The target chain ends in an isoleucine, a branched hydrophobic residue that sits on a strand beneath the loops of the starting antibody Fv. The target is an EsaB/YukD family protein from Lachnospiraceae, possibly just one domain of it.

Target: MILTDIYIPSVDEVFDFELDEHAQIKQIIKEIIEMIAKRTKSVSIGHEEDFLLYNMSKKTALREDTTLSLCGVVNGDRLMLI

Starting Fv: VH: QVQLQESGPGLVKPSETLSLTCTVSGGSSSSDDFIRGWIRQPPGKGLEWIGSIDDSGSTYYNPSLKSRVTISVDTSKNQFSLKMNSMTAADTAVYYCARGFEIEPTYSGPSGWLFFYYWGQGTLVTVSS VL: QSALTQPPSVSGAPGQRVAISCTGSSANIGAGYGVHWYQQLPRTAPKLLIYGTRFRLSGVPDRFSGSQSGTSASLVITGLQPEDEADYFCQSLDSSIGGAVFGTGTKVTVL

The predicted pose of the binder on its target:
Amino acid sequence: MILTDIYIPSVDEVFDFELDEHAQIKQIIKEIIEMIAKRTKSVSIGHEEDFLLYNMSKKTALREDTTLSLCGVVNGDRLMLI
Amino acid sequence: QVQLQESGPGLVKPSETLSLTCTVSGGSSSSDDFIRGWIRQPPGKGLEWIGSIDDSGSTYYNPSLKSRVTISVDTSKNQFSLKMNSMTAADTAVYYCARGFEIEPTYSGPSGWLFFYYWGQGTLVTVSS
Amino acid sequence: QSALTQPPSVSGAPGQRVAISCTGSSANIGAGYGVHWYQQLPRTAPKLLIYGTRFRLSGVPDRFSGSQSGTSASLVITGLQPEDEADYFCQSLDSSIGGAVFGTGTKVTVL
Repeated sequence: MILTDIYIPSVDEVFDFELDEHAQIKQIIKEIIEMIAKRTKSVSIGHEEDFLLYNMSKKTALREDTTLSLCGVVNGDRLMLI
Repeated sequence: QVQLQESGPGLVKPSETLSLTCTVSGGSSSSDDFIRGWIRQPPGKGLEWIGSIDDSGSTYYNPSLKSRVTISVDTSKNQFSLKMNSMTAADTAVYYCARGFEIEPTYSGPSGWLFFYYWGQGTLVTVSS
Repeated sequence: QSALTQPPSVSGAPGQRVAISCTGSSANIGAGYGVHWYQQLPRTAPKLLIYGTRFRLSGVPDRFSGSQSGTSASLVITGLQPEDEADYFCQSLDSSIGGAVFGTGTKVTVL
């Protein structure tokens, strides 16, 4: 588990997440979308294929077909789900 | 919600300097994470990129305007500004400020992206005697 | 100053499909830079719809889609609705400018 802040421009908020760094990023994106929809009391902010997970601390996009660990994401990295 | 608002004069005399300020309010991320831009649109015409300033303070200007344009940031006031010298009637336009992102999508795929996610409402600047 | 070329106008009846082309060069779209699409309703600021060629912003309907091939890009609107009547601009990076370049704009008319 790693702790990250995730900025989500579509709702203009930063959320703290505890993420499984060994889970596939595609699955992580889906879970973030579901949690944001629940928190904002909306049906959904969109589909996983319409979002990109970006590491703001390292200025690199994260591919959906790998893991946070393999992309070198560490505790305290700032991410963006755009 | 982040909001951008342009402020400055709506009328500028020929040969004078335009000075506009974009004030950013709201928002939940550091101002250091955004690219900031100025875009203009002459009445009934398309969009023209004037310039941008990135999170490192580096400036990028449209070569057609570069000799008369300066973009600056005041992070303490959450503002960024445009100065454009030697205004002419051809510079009459709606001026927009915008915030966006510069992204490297992949090391093995397409080159970088620069796009403007948040826009001000725009301010009309008329250059007239 | 170069611009990306778009048709001045396209039109369709409600429910139809329209496509907006965005033609660039080897200095921009052909260099592999992404294409971003903005909608501009009358007397309003542009609004980002799609970034990185195909990524729809939250709240943008599924009937909007983007693609890129060679030196060109396309925005497709299926199931055309009256509220889609607007101006549409593409935008990319251009290596010769060292910055952003916008398309010439396309007016979509719903008949």

All structures and outcomes here come from computation, and no affinity is measured. H: and L: mark the binder's heavy and light chains, and unprefixed residues belong to the target. Numbering is sequential along each chain rather than by antibody convention. Each design is built on, and compared with, the incumbent, the best so far.

## Design 1

The swaps are H:Ser28→Ala/H:Tyr118→Phe/L:Ser58→Asp. In CDR-H1, H:Ser28 grazes Tyr7 and Asp12 through Val14. In CDR-H3, H:Tyr118 hydrogen-bonds to Tyr7 and the Pro9 backbone, while L:Ser58 in CDR-L2 bonds to the Ile45 backbone.

Status: predicted affinity is about the same, and the incumbent stays. H:Ala28 makes a backbone hydrogen bond to Asp12 and touches Glu13, H:Phe118 rests on Pro9, and L:Asp58 meets Ser10. These contacts may offset the lost hydrogen bonds.

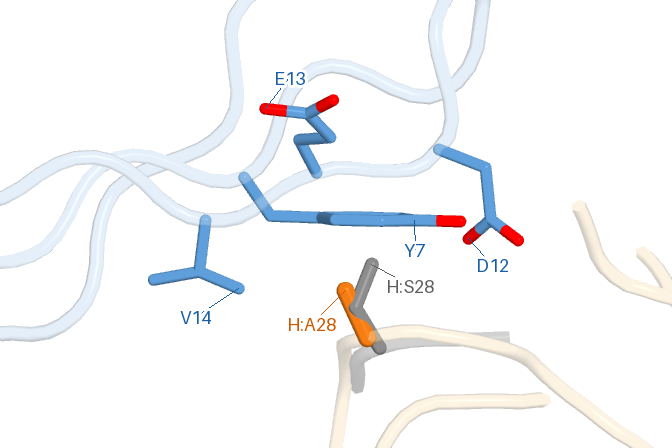
H:Ser28→Ala beside Tyr7, Asp12, Glu13 and Val14, with the old side chain gray, the new one orange and target residues blue. Each close-up shows one of several predicted models, with close polar atoms joined by dashes; the text goes by what most predictions agree on, which may be fewer bonds.

## Design 2

Consider H:Ser28→Val/H:Pro105→Met/H:Tyr107→Asp. H:Ser28 has only its glancing contacts, and the two CDR-H3 residues brush Ala61 and Arg63, respectively.

The combination helps predicted binding and becomes the incumbent. H:Val28 packs against Glu13 and Val14, H:Met105 lies on Ala61, and H:Asp107 has no lasting contact. Firmer nonpolar packing at two edges of the site is a plausible cause.

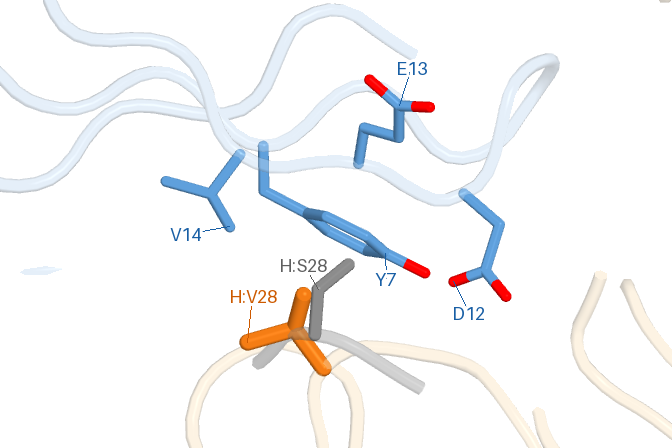
H:Ser28→Val with Tyr7, Asp12, Glu13 and Val14.

## Design 3

In H:Ile103→Leu/L:Leu93→Tyr, the CDR-H3 isoleucine covers Leu52, Tyr54 and Ile82, while the CDR-L3 leucine is off the target.

The short version: likely better binding, so both swaps carry forward. H:Leu103 keeps only Tyr54, and L:Tyr93 makes no steady contact. Nearby, H:Glu104 gains a backbone hydrogen bond to Tyr54 and leans on Lys59. Moving the side-chain branch away from the backbone may let the loop settle differently.

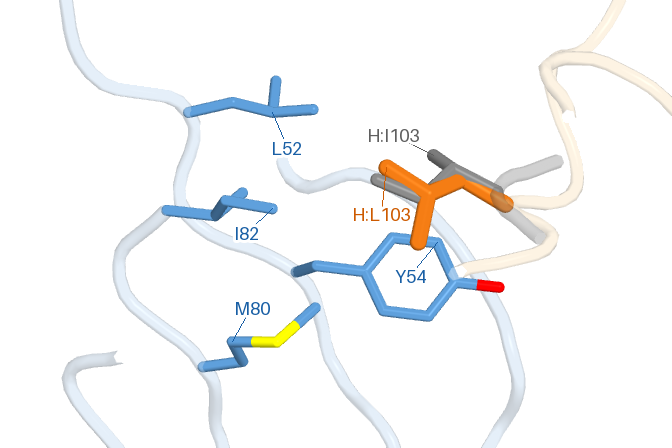
H:Ile103→Leu with Leu52, Tyr54, Met80 and Ile82.

## Design 4

The swaps are H:Ser29→Asp/H:Glu102→Asn/L:Phe55→Tyr. H:Ser29 has no steady partner, H:Glu102 skims Tyr54, and L:Phe55 in CDR-L2 lies across Asp50, Phe51 and Leu52.

Against the incumbent, this design likely loses on binding. Neither H:Asp29 nor L:Tyr55 engages the target, and H:Asn102 still skims Tyr54. The unchanged H:Phe101 leaves Tyr7 and Pro9. Losing two aromatic contact patches could explain the decline.

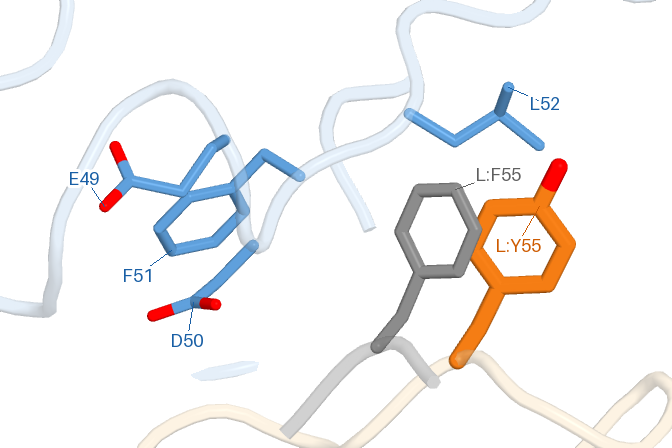
L:Phe55→Tyr with Glu49, Asp50, Phe51 and Leu52.

## Design 5

The binder receives H:Gly27→Tyr/H:Phe115→Ile/H:Tyr118→Met. H:Gly27 grazes Asp12, H:Phe115 sits against Ile82, and H:Tyr118 bonds to Tyr7 and Pro9.

The predicted outcome is a steep decline in binding. H:Tyr27 reaches Glu13, but H:Ile115 loses Ile82, H:Met118 only brushes Tyr7, and the pose shifts. Since phenylalanine at H:118 was tolerated in design 1, the ring may matter more than the hydroxyl.

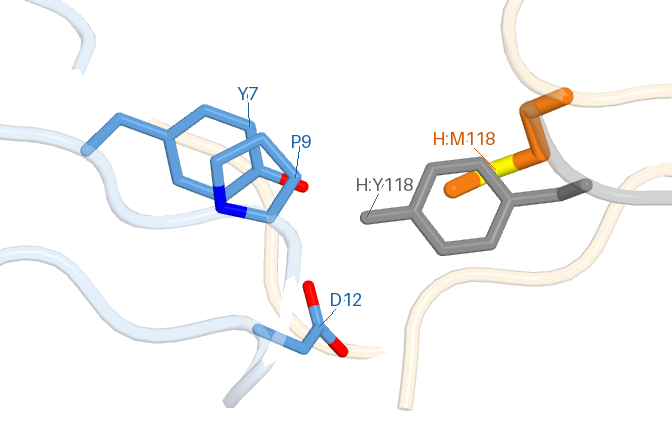
H:Tyr118→Met with Tyr7, Pro9 and Asp12.

## Design 6

Next comes H:Leu103→Tyr/H:Phe115→Tyr/L:Tyr51→Phe. H:Leu103 touches Tyr54 and H:Phe115 touches Ile82. The framework residue L:Tyr51 both packs against Ile82 and hydrogen-bonds to its backbone.

This variant's affinity probably sinks far below the incumbent's. H:Tyr103 spreads over Tyr54, Met56, Lys59, Thr60 and Met80, and H:Tyr115 bonds to Tyr54. L:Phe51 packs well but lacks the hydroxyl to bond to Ile82, and H:Phe101 leaves Tyr7 and Pro9. The extra contacts apparently fail to repay those losses.

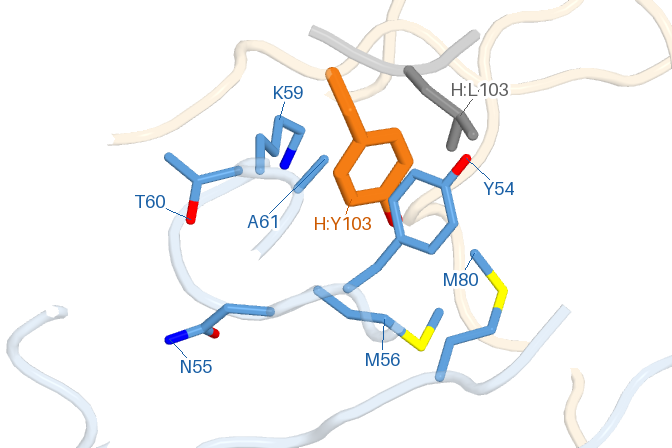
H:Leu103→Tyr with Tyr54, Met56, Lys59, Thr60 and Met80.

## Design 7

In H:Arg36→Glu/H:Leu103→Pro/H:Ser111→Gly, only the leucine starts with a steady contact, on Tyr54.

Status: predicted affinity is greatly diminished. H:Pro103 still touches Tyr54 and the other two remain off the target, but H:Phe34 and H:Phe101 both lose Tyr7. A rigid proline, a flexible glycine or the charge reversal could each disturb the loops.

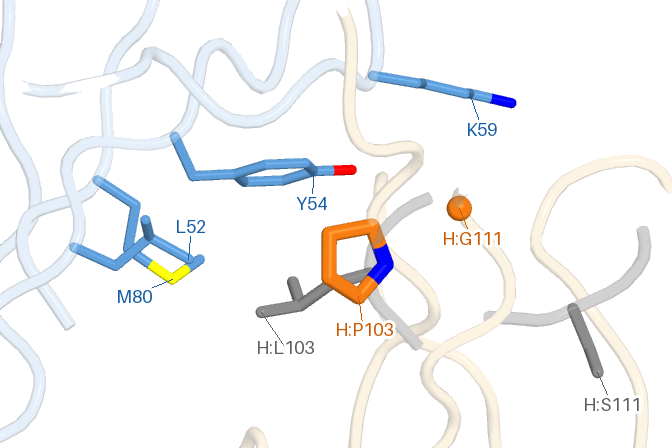
H:Leu103→Pro and H:Ser111→Gly with Leu52, Tyr54, Lys59 and Met80.

## Design 8

Consider H:Ser30→Ile/H:Glu102→Asn/L:Phe55→Tyr. H:Ser30 is off the target, H:Glu102 skims Tyr54, and L:Phe55 covers Asp50 through Leu52.

The combination hurts predicted binding. H:Ile30 finds Tyr7 and Val14, but L:Tyr55 only grazes Leu52, and H:Phe101 again leaves Tyr7 and Pro9. The resemblance to design 4 points to the two shared swaps without separating them.

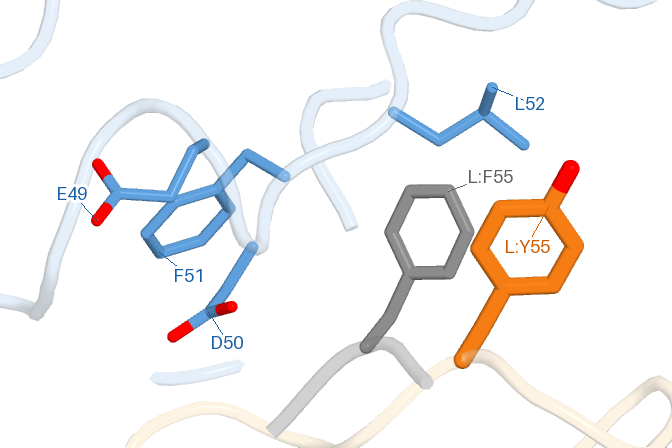
L:Phe55→Tyr beside Glu49, Asp50, Phe51 and Leu52.

## Design 9

The swaps are H:Gly27→Leu/H:Leu103→Ile/H:Tyr118→Ser. The old residues respectively graze Asp12, pack against Tyr54, and bond to Tyr7 and Pro9.

The short version: likely worse binding. H:Ile103 regains Leu52, but H:Leu27 and H:Ser118 hold nothing, and CDR-H1 loses contacts with Tyr7, Glu13 and Met56. Serine is probably too short to replace the tyrosine, though the other swaps may share the cost.

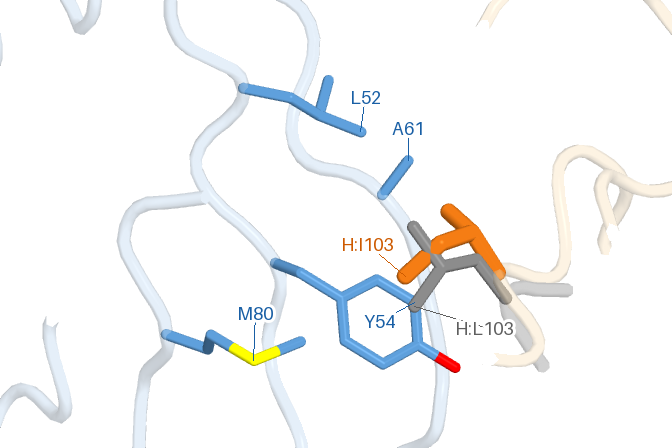
H:Leu103→Ile with Leu52, Tyr54, Ala61 and Met80.

## Design 10

In H:Val28→Phe/H:Asp32→Gly/H:Pro110→Glu, the valine packs against Tyr7, Glu13 and Val14, and the other two have no steady partner.

Against the incumbent, this design likely ties on binding and is not kept. H:Phe28 touches only Glu13, H:Gly32 brushes Arg78, and H:Glu110 stays off the target. Extra bulk at H:28 seems to add nothing.

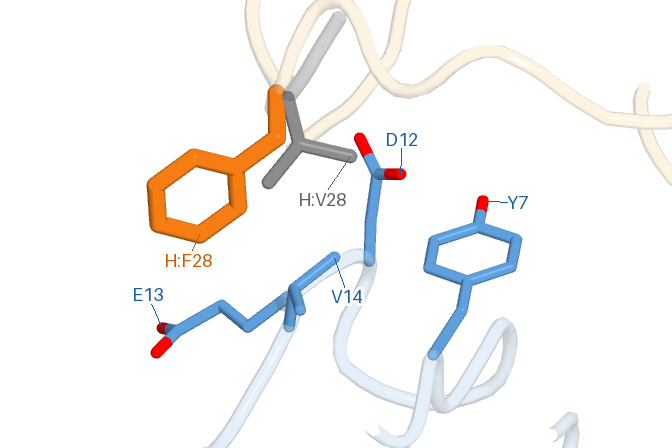
H:Val28→Phe with Tyr7, Asp12, Glu13 and Val14.

## Design 11

The binder receives H:Glu104→Lys/H:Tyr117→Thr/L:Tyr51→Glu. H:Glu104 contacts Tyr54 and Lys59. H:Tyr117 in CDR-H3 spans Pro9 and Ile82 and bonds to the Ser10 backbone, while L:Tyr51 holds Ile82.

The predicted outcome is a large decline. H:Lys104 keeps its backbone bond to Tyr54 but leaves Lys59, perhaps through charge repulsion. H:Thr117 loses contact, and L:Glu51 touches Ile82 without bonding. H:Phe101 and H:Phe115 also leave Ile82, so the loss of its aromatic surroundings is a likely cause.

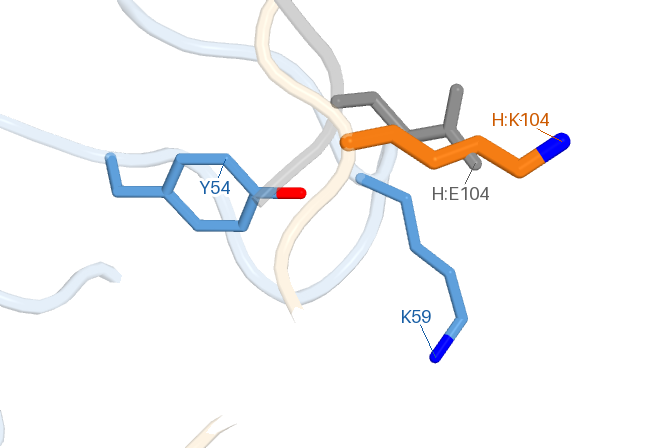
H:Glu104→Lys with Tyr54 and Lys59.

## Design 12

Next comes H:Glu102→Trp/H:Phe115→Trp/L:Tyr51→Met. H:Glu102 skims Tyr54, and both aromatics rest on Ile82, with L:Tyr51 also bonding to its backbone.

This variant's affinity probably falls below the incumbent's. H:Trp102 finds no partner, while H:Trp115 and L:Met51 still touch Ile82. The hydrogen bond disappears, as with phenylalanine and glutamate at L:51, suggesting that packing alone is insufficient there.

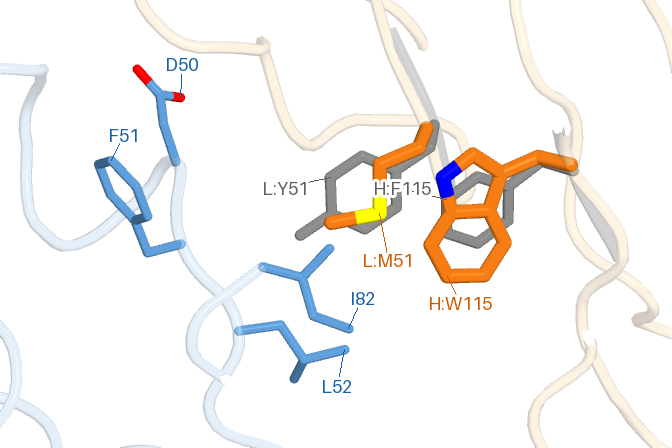
L:Tyr51→Met and H:Phe115→Trp with Asp50, Phe51, Leu52 and Ile82.

## Design 13

The swaps are H:Glu102→Ser/H:Pro110→Glu/L:Phe55→Tyr. H:Glu102 grazes Tyr54, H:Pro110 is off the target, and L:Phe55 covers Asp50 through Leu52.

Status: predicted affinity is improved, and this becomes the incumbent. Neither new heavy-chain residue contacts the target steadily, but L:Tyr55 now keeps the whole patch. H:Gly27 and H:Val28 gain backbone bonds to Asp12, while H:Asp33 loses its salt bridge to Arg78. The local contacts do not explain the gain. The trouble in designs 4 and 8 may therefore lie with H:Asn102 or its pairing with L:Tyr55.

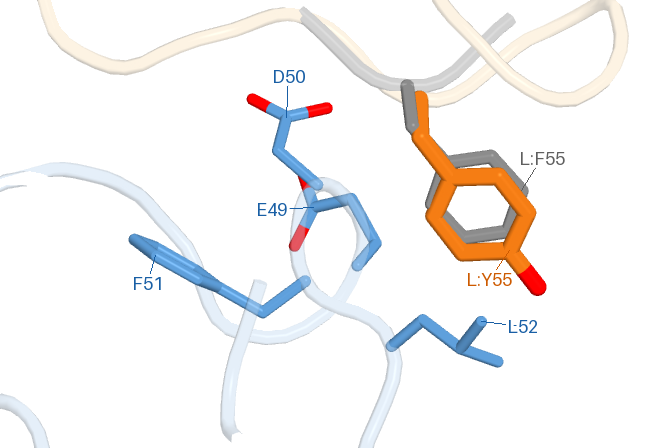
L:Phe55→Tyr next to Glu49, Asp50, Phe51 and Leu52.

## Design 14

Consider H:Ser29→Thr/H:Tyr117→Leu. H:Ser29 now touches Tyr7 and hydrogen-bonds to Arg78, and H:Tyr117 contacts Pro9, Ser10 and Ile82.

The pair hurts predicted binding. H:Thr29 disengages, its neighbors lose backbone bonds to Asp12 and Arg78, and H:Leu117 keeps only Pro9. Leucine lacks tyrosine's reach and hydroxyl, but the loosened CDR-H1 could matter too.

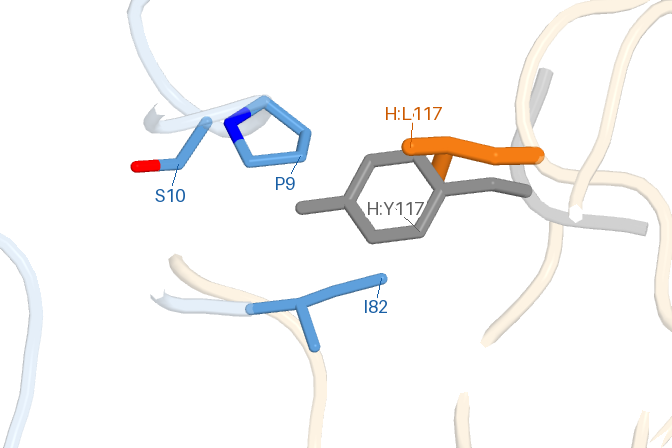
H:Tyr117→Leu with Pro9, Ser10 and Ile82.

## Design 15

In H:Val28→Ser/H:Tyr117→Leu/L:Tyr55→Lys, the valine contacts Tyr7, Asp12 and Glu13. H:Tyr117 holds Pro9, Ser10 and Ile82, and L:Tyr55 covers Asp50 through Leu52.

The short version: likely worse binding. L:Lys55 keeps that patch and adds bonds to the Glu49 and Phe51 backbones, but H:Ser28 and H:Leu117 make only glancing contacts. The lost heavy-chain packing probably outweighs anything the lysine offers.

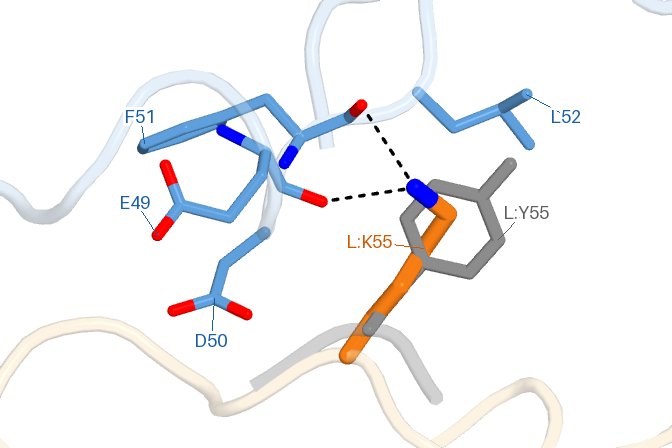
L:Tyr55→Lys with Glu49, Asp50, Phe51 and Leu52.

## The best design

Design 13 is the overall best, with a confidently modelled interface and far better predicted binding than the start. It carries H:Ser28→Val/H:Glu102→Ser/H:Ile103→Leu/H:Pro105→Met/H:Tyr107→Asp/H:Pro110→Glu/L:Phe55→Tyr/L:Leu93→Tyr.

Final Fv: VH: QVQLQESGPGLVKPSETLSLTCTVSGGVSSSDDFIRGWIRQPPGKGLEWIGSIDDSGSTYYNPSLKSRVTISVDTSKNQFSLKMNSMTAADTAVYYCARGFSLEMTDSGESGWLFFYYWGQGTLVTVSS VL: QSALTQPPSVSGAPGQRVAISCTGSSANIGAGYGVHWYQQLPRTAPKLLIYGTRYRLSGVPDRFSGSQSGTSASLVITGLQPEDEADYFCQSYDSSIGGAVFGTGTKVTVL

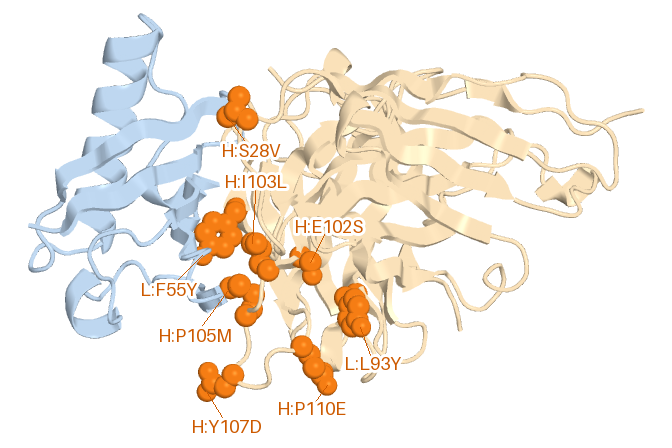
The final complex, with the target pale blue, the binder pale orange and the side chains that differ from the start as orange spheres.

## What the target wants

The predictions favor aromatic cover over Tyr7, Pro9, Met80 and Ile82, supplied by H:Phe34, H:Phe101, H:Tyr117, H:Tyr118 and L:Tyr51. Tyrosine suits H:117 and L:51, where it both packs and bonds to the target's backbone. At H:118, a ring may suffice.

Around that center, they favor modest nonpolar side chains: H:Val28 by Asp12 and Glu13, H:Leu103 on Tyr54, and H:Met105 on Ala61. Acidic H:Asp33 and H:Glu104 sit beside Lys59, L:Arg56 pairs with Asp50, and a ring at L:55 covers Asp50 through Leu52.

They disfavor designs that replace H:Tyr117, L:Tyr51 or H:Phe115, enlarge H:Gly27, put tyrosine or proline at H:103, or dislodge H:Phe101 from Pro9. Because every swap is tested alongside others, each preference is an inference.